The target is the SH2 domain of human Src-like-adapter.

Target sequence: WLFEGLGRDKAEELLQLPDTKVGSFMIRESETKKGFYSLSVRHRQVKHYRIFRLPNNWYYISPRLTFQCLEDLVNHYSEVADGLCCVLTTPC

Starting antibody Fv, with its heavy chain (HC) and light chain (LC) each numbered sequentially: VH: EVTLKESGPALVKPTQTLTLTCTFSGFSLASPQVAAGWIRQPPGKALEWLANILEEDLKEYNPSLKNRLTISKDTSKNQVVLTMTNMDPVDTATYYCARIGFLGFDVWGQGTMVTVSS VL: DIQMTQSPSSLSASVGDRVTITCLASEDLIFFLAWYQQKPGKAPKLLIYAADDLQSGVPSRFSGSGSGTDYTLTISSLQPEDFATYYCQQSYDFPWTFGGGTKVEIK

Predicted complex (target, then binder):
Amino acid sequence: WLFEGLGRDKAEELLQLPDTKVGSFMIRESETKKGFYSLSVRHRQVKHYRIFRLPNNWYYISPRLTFQCLEDLVNHYSEVADGLCCVLTTPC
Amino acid sequence: EVTLKESGPALVKPTQTLTLTCTFSGFSLASPQVAAGWIRQPPGKALEWLANILEEDLKEYNPSLKNRLTISKDTSKNQVVLTMTNMDPVDTATYYCARIGFLGFDVWGQGTMVTVSS
Amino acid sequence: DIQMTQSPSSLSASVGDRVTITCLASEDLIFFLAWYQQKPGKAPKLLIYAADDLQSGVPSRFSGSGSGTDYTLTISSLQPEDFATYYCQQSYDFPWTFGGGTKVEIK
């Protein structure tokens, strides 16, 4: 589910293909800011969430909930939406 | 129901240090997945973000206020504390504490007015 | 810092009117935008988060839209209790910044 150098427009194109379902997602590294990640999720439309990095190398979308690695972030939001537009279901 | 209440002095002299306390009710700061922040509003002006304290006691500060700000959490008293050094009359404002929900401040205190004058 | 420009700075409208407030960001926020309502002498209240998600307990006459740098708060049928100042706020990059506010007066 991790993509390097993939832009927002291409992520939207891929997540709107006929075989994609609600909760289809990817994590992509920012085109313009290396080391910055985004989560792209298909719901009724594709939504994008910036993933922030902390000085201790942890990750978060919402400051109230931080994760040690991207895999833990994906696992959490695959179990509960917790403010996202929907639960994550299928890697793209 | 979660509520927040700011407390601290109403009047501070220039150069003094301001300490504000935000007390949580109906929610424990010892709980995981807690983040809070401080925001101020000068009379008749827009809101200005000051600082956040995140889960794991991680902190974010408005860089325009340099090293004047310190935010901390006292879970035994269920409080978030903001300290601001070297107060100046331009710092006169209502100061709010707020809980961070998913991507916004979802619960706010009533605010406390702090006047900085000679 | 991300500059947030709200327009108009103030407006007057009648009960039942459709009101539209805009917020322009100096950078692409990718839906990291919130809207707050503030009544005189009160703390702000979160209305909309993530650009278009309605906060629990907020009336459905409030809606958010937009993406990128351009965002809009709409009140579909203005009520007397909607007299307030409205602020947008970005949470895309630090420092978090607010718009200058839009004061809505009901006539």

All structures and effects on binding described here are computed, not measured.

## Mutant 1

Q: HC L58 rests against target L54, and LC F31 against target K47, both strand residues. How does HC L58A/LC F31V compare with the starting design?

A: It ranks better and becomes the baseline. HC A58 only grazes target L54, while LC V31 contacts both K47 and Y49 of the target. Valine may fit this strand more neatly, but neither mutation can be credited separately.

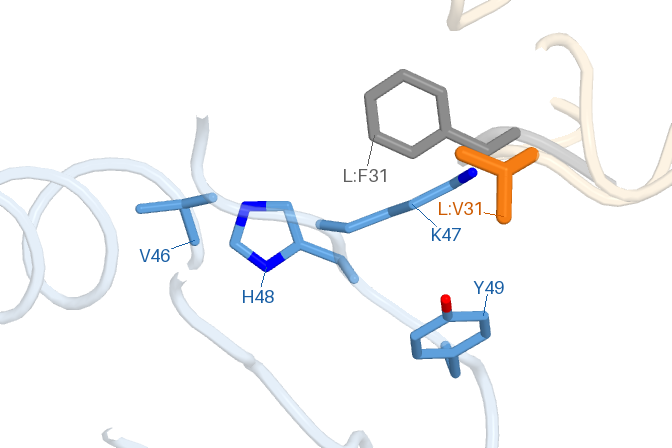
LC F31V beside target K47 and Y49, with the old side chain gray, the new one orange and target residues blue. These views use one predicted model apiece and draw its polar contacts as dashes; the text counts only contacts that most of the models share.

## Mutant 2

Q: HC Q33, in CDR-H1, lies against L65 in a target loop. What does shortening it with Q33N do?

A: The mutation is predicted to be harmful and is dropped. Asparagine still meets target L65, but HC A35 loses its contact with target P63. The shorter amide may shift how the two loops meet.

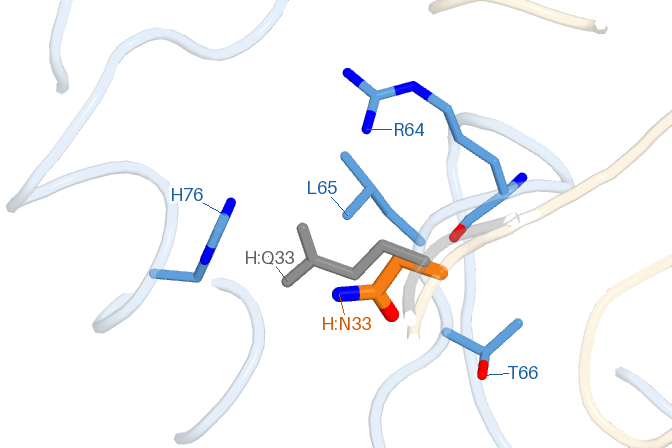
HC Q33N with target R64, L65, T66 and H76.

## Mutant 3

Q: HC Q33D puts a negative charge where glutamine touches target L65. How does it fare?

A: It ranks lower, so glutamine stays. Aspartate forms a salt bridge with target R64 but gives up L65. The new charge pair apparently does not repay the lost packing.

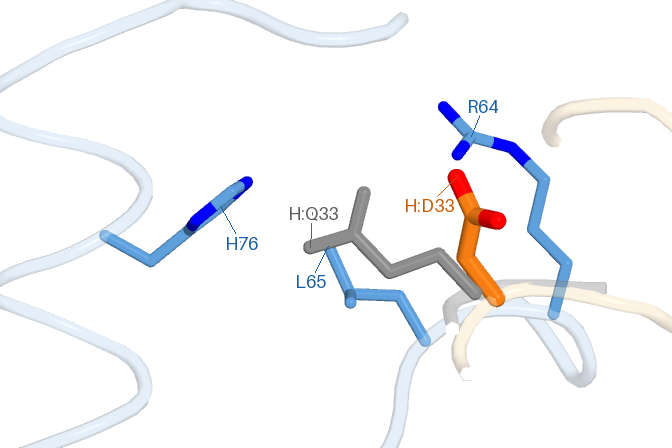
HC Q33D with target R64, L65 and H76.

## Mutant 4

Q: LC D28, in CDR-L1, forms a salt bridge with R8 on a target helix. What follows from D28Y?

A: This is probably a poorer predicted binder, and the baseline stands. Tyrosine lies against target R8 but cannot balance its charge, which may outweigh new hydrogen bonds between HC Q33 and target R64.

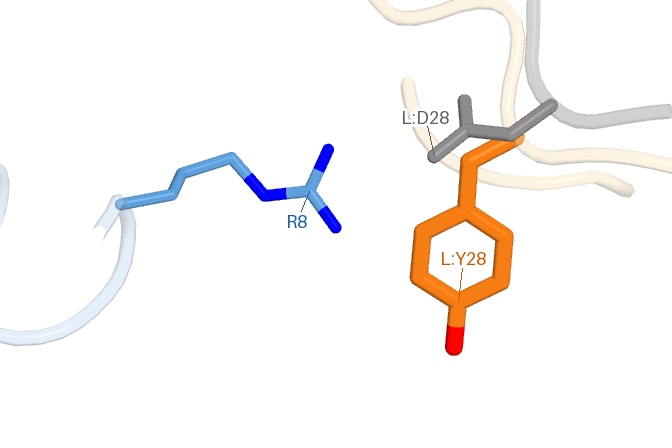
LC D28Y beside target R8.

## Mutant 5

Q: LC I30, also in CDR-L1, touches H48 on a target strand. Does moving its branch point with I30L matter?

A: The mutation is predicted to be helpful and joins the baseline. Leucine reaches target R50 as well as H48, and LC D93 gains a salt bridge to that arginine, although LC A50 loses a backbone hydrogen bond to target K47. Removing a branch next to the backbone may let the loop settle more comfortably.

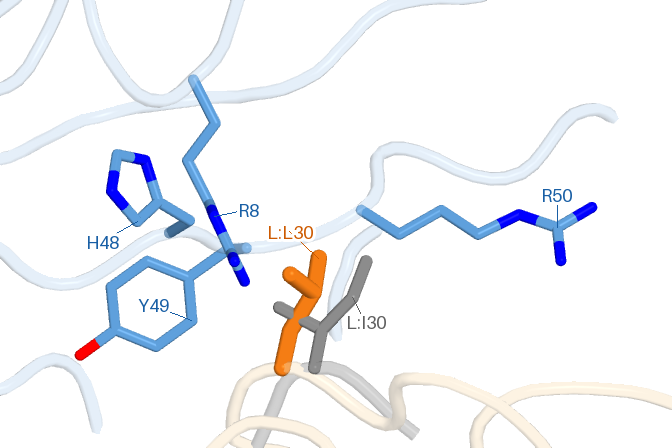
LC I30L among target R8, H48, Y49 and R50.

## Mutant 6

Q: LC D28W replaces the aspartate paired with target R8 by a large indole ring. Where does it rank?

A: It ranks worse than the baseline and is set aside. Tryptophan contacts target R8 without a salt bridge, and LC L30 loses touch with target R50. Aromatic surface seems a poor substitute for charge here.

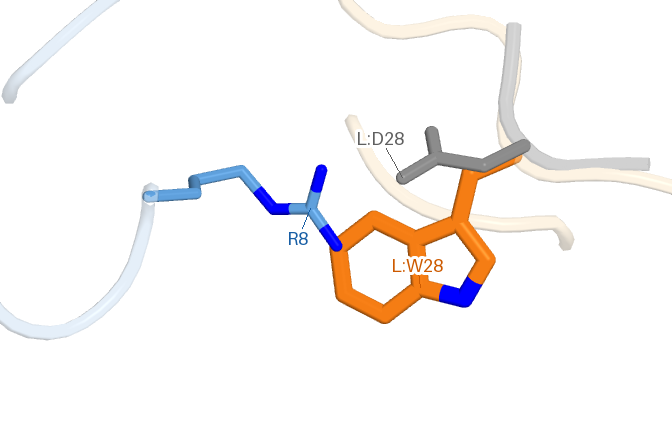
LC D28W beside target R8.

## Mutant 7

Q: LC L30 sits against target H48 and R50. What happens when L30G removes its side chain?

A: The change is predicted to be harmless, but the baseline keeps leucine. Glycine only brushes target R8 and H48, while LC E27 gains a salt bridge with target K33. That may compensate, or leucine's earlier advantage may owe more to removing isoleucine than to added packing.

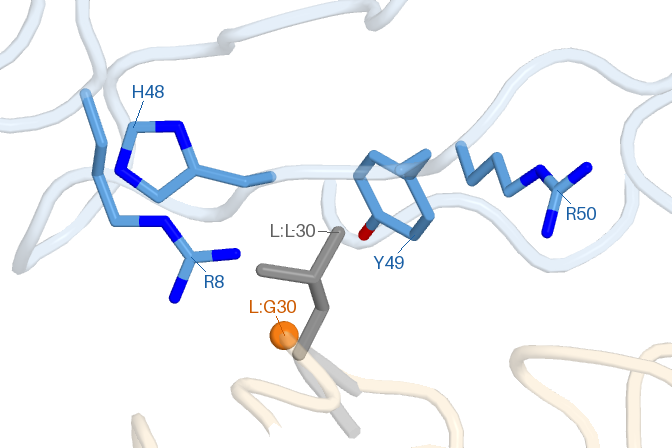
LC L30G among target R8, H48, Y49 and R50.

## Mutant 8

Q: LC V31 contacts target K47 and Y49, while LC Y92, in CDR-L3, holds target R50 through packing and a backbone hydrogen bond. What is the effect of LC V31E/Y92L?

A: The pair ranks lower and is not kept. LC E31 trades its strand contacts for a salt bridge with target R8, and LC L92 still touches target R50 but lacks the hydrogen bond. Either mutation could loosen the fit along this strand.

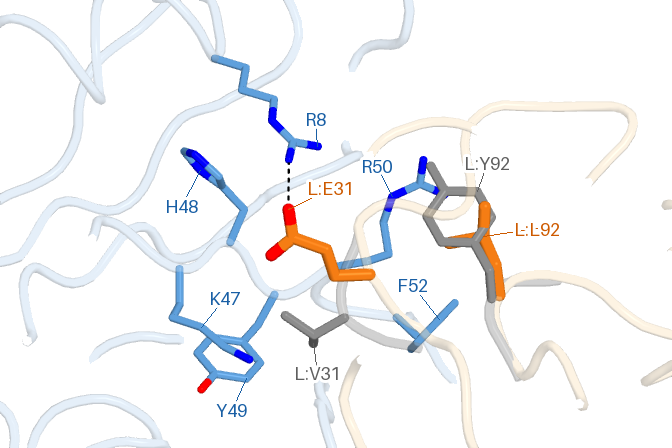
LC V31E/Y92L with target R8, K47, Y49 and R50.

## Mutant 9

Q: HC Q33 touches target L65, and HC E56, in CDR-H2, touches target W58. How does HC Q33N/E56P compare?

A: It ranks about level, leaving the baseline unchanged. Asparagine retains the L65 contact, proline finds no lasting partner, and HC E55 loses several contacts with the target loop. Since Q33N alone ranks worse on an earlier baseline, E56P may offset it, though the contacts do not clearly show how.

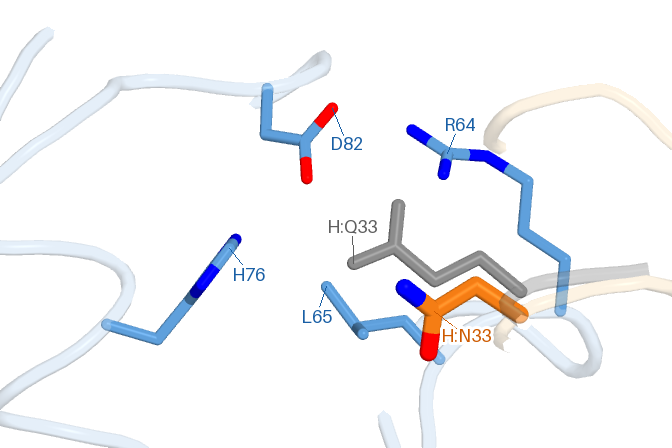
HC Q33N with target R64, L65, H76 and D82.

## Mutant 10

Q: HC G101, in CDR-H3, makes backbone hydrogen bonds to target S62 and R64. What does G101Y do?

A: It ranks far worse and is discarded. The antibody can no longer be placed reliably on the target, so new contacts cannot be read. Glycine likely allows a close backbone approach that leaves no room for a ring.

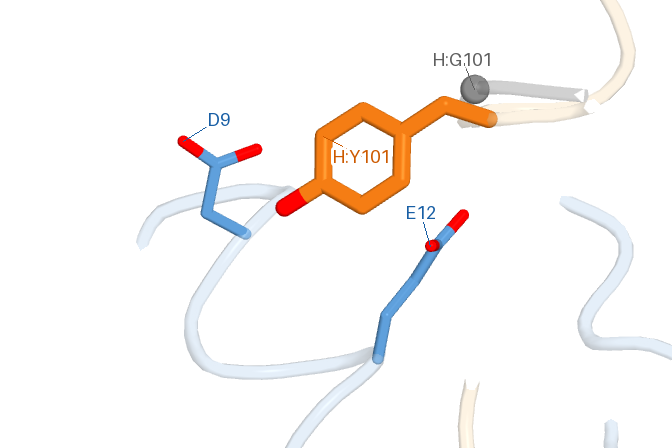
HC G101Y with target D9 and E12, the old binder overlaid on the new pose.

## Mutant 11

Q: LC D28 still pairs with target R8. How does D28Y fare now that the baseline includes LC I30L?

A: It is a poorer predicted binder, so aspartate remains. Tyrosine again replaces the salt bridge with simple packing, and HC E55 loses contacts with target P63 and R64. Every aromatic replacement here points toward a preference for negative charge opposite target R8.

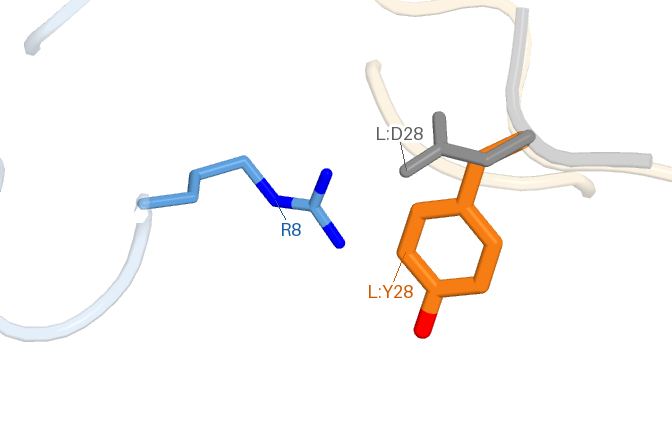
LC D28Y next to target R8.

## Mutant 12

Q: HC V34 scarcely reaches target R64, whereas HC L54, in CDR-H2, nestles against target Y60 and P63. What comes of HC V34K/L54W?

A: Together they are predicted to be harmful, and neither is kept. Tryptophan adds a contact with target L54, and lysine only skims target R64 and T66. Meanwhile HC Q33, A35 and E55 each lose a contact with the target's P63 to L65 stretch. Extra bulk or a positive charge near target R64 could be responsible.

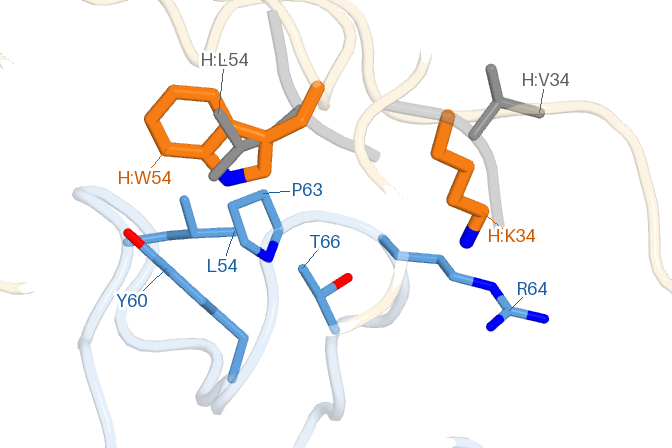
HC V34K/L54W with target L54, Y60, P63, R64 and T66.

## Mutant 13

Q: HC V34Q places a neutral amide at the CDR-H1 position that just grazes target R64. Does the ranking move?

A: Hardly: the mutation is predicted to be harmless, and the baseline keeps valine. Glutamine makes equally little contact with that arginine, suggesting this side chain contributes little to the interface.

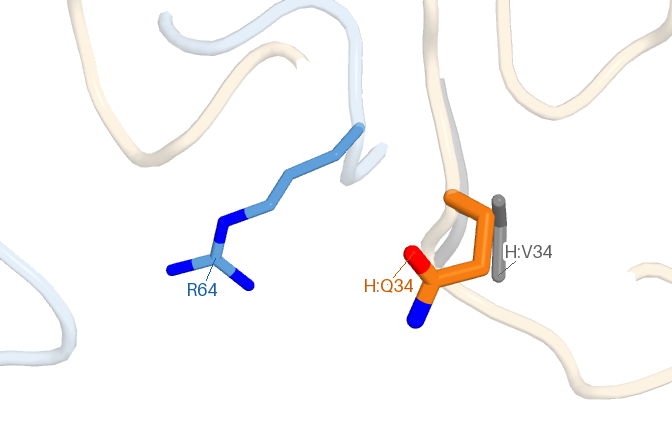
HC V34Q near target R64.

## Mutant 14

Q: HC E55 hydrogen-bonds to target P63 and T66 and leans on R64. HC F102 lies among target Y49, I61, S62, G83 and L84, with a backbone hydrogen bond to S62. What does HC E55T/F102Y do?

A: It ranks about the same and is not adopted. Threonine makes only faint contact with target P63 and T66. Tyrosine keeps target S62 and G83, shifts toward L65 and D82, and hydrogen-bonds to Y77. A gain at one site may cancel a loss at the other, or both may be neutral.

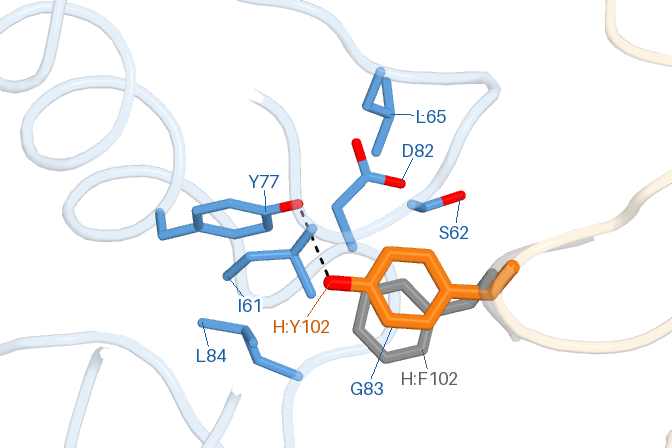
HC F102Y among target S62, L65, Y77, D82 and G83.

## Mutant 15

Q: HC A35, in CDR-H1, sits against target P63 and R64. What is the result of enlarging it with A35Y?

A: The mutant is a much poorer predicted binder and goes no further. No dependable arrangement of the complex emerges. Alanine probably fills a tight space against the target loop that cannot hold tyrosine.

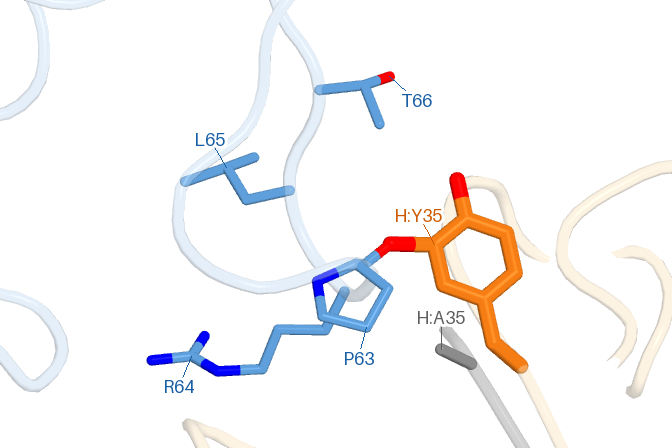
HC A35Y with target P63, R64, L65 and T66.

## Mutant 16

Q: HC E56 rests on W58 in a target strand. How does the shorter, uncharged side chain of E56N compare?

A: It ranks higher and enters the baseline. Asparagine contacts target T66 instead. Elsewhere, HC Q33 gains a hydrogen bond to target R64, HC L54 meets target L54, and LC F94 meets target F52. Shedding length or charge may let the surrounding interface close more snugly.

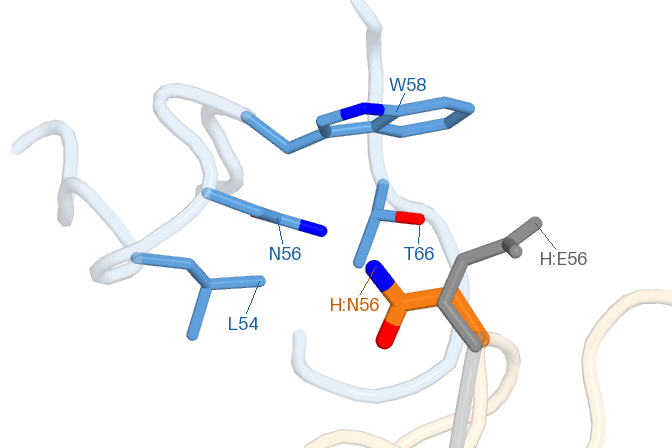
HC E56N with target L54, N56, W58 and T66.

## Mutant 17

Q: HC N56 touches target T66, and LC F32, in CDR-L1, spans target Y49, R50 and F52. What happens with HC N56G/LC F32Y?

A: The combination ranks worse, so the baseline holds. Tyrosine preserves the ring's contacts and adds a hydrogen bond to the target R50 backbone. Glycine has no stable partner, and the contacts just gained by HC Q33 and L54 disappear. A looser CDR-H2 is a plausible cause, but the added hydroxyl could also carry a cost.

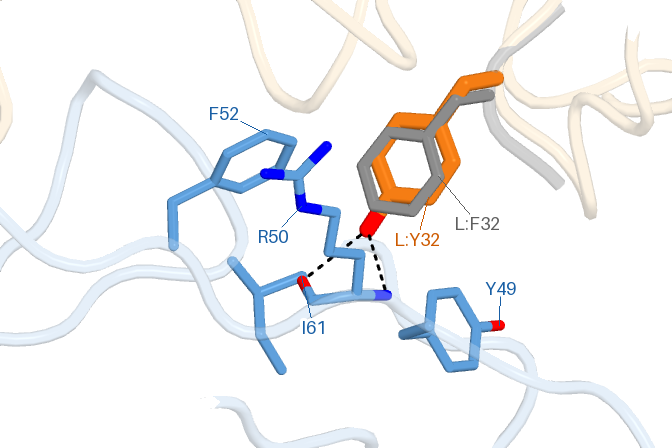
LC F32Y with target Y49, R50, F52 and I61.

## Mutant 18

Q: HC G101 makes a backbone hydrogen bond to target S62, while LC A50, in CDR-L2, lightly brushes target K47. Where does HC G101Q/LC A50D rank?

A: It ranks far lower and is rejected. The modelled complex is too uncertain to assign contacts. Losing the glycine is the likelier cause, given HC G101Y, although LC A50D is not tested alone.

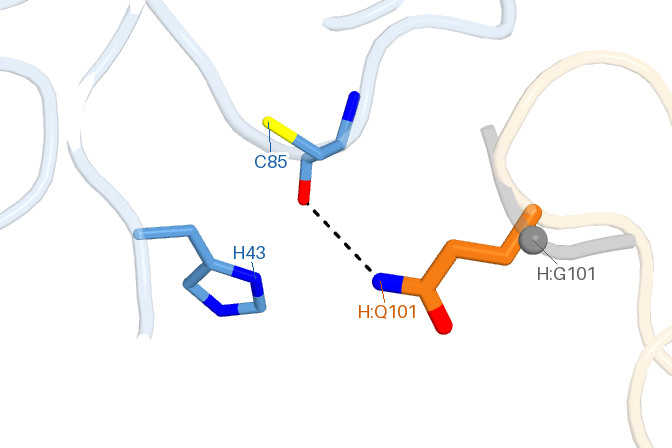
HC G101Q with target H43 and C85, the old binder overlaid on the new pose.

## The resulting design

The best design overall is mutant 16, which carries HC E56N/L58A and LC I30L/F31V. It ranks far better than the start, and its interface is predicted with confidence.

Its sequence: VH: EVTLKESGPALVKPTQTLTLTCTFSGFSLASPQVAAGWIRQPPGKALEWLANILENDAKEYNPSLKNRLTISKDTSKNQVVLTMTNMDPVDTATYYCARIGFLGFDVWGQGTMVTVSS VL: DIQMTQSPSSLSASVGDRVTITCLASEDLLVFLAWYQQKPGKAPKLLIYAADDLQSGVPSRFSGSGSGTDYTLTISSLQPEDFATYYCQQSYDFPWTFGGGTKVEIK

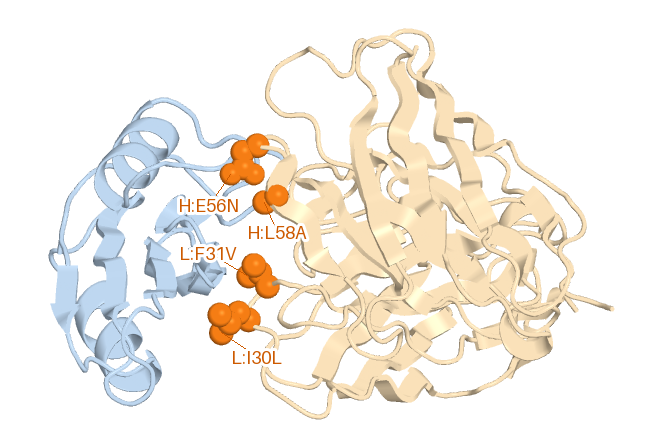
The whole final complex, with the target pale blue, the binder pale orange and side chains that differ from the start as orange spheres.

## What this target wants

The predictions favor a heavy chain that fits closely around the target loop from S62 to T66. This calls for small residues at HC A35 and G101, nonpolar side chains around target P63 (HC L54, HC I100 and LC W96), and an aromatic ring at HC 102. Glutamine is preferred at HC 33 and asparagine at HC 56. HC E55 supplies hydrogen bonds, though threonine is tolerated alongside HC F102Y.

Along the target strand from K47 to F52, the favored light chain packs through L30, V31, F32 and Y92. Leucine or glycine serves at LC 30, while the support for LC V31 is shared with HC A58. Acidic LC D28, D52 and D93 face target R8, K47 and R50 respectively, with only the first pairing tested directly.

Above all, the predictions argue against bulk at HC 35 and 101. They also disfavor aromatics at LC 28, and give no encouragement to trading existing packing for a new salt bridge.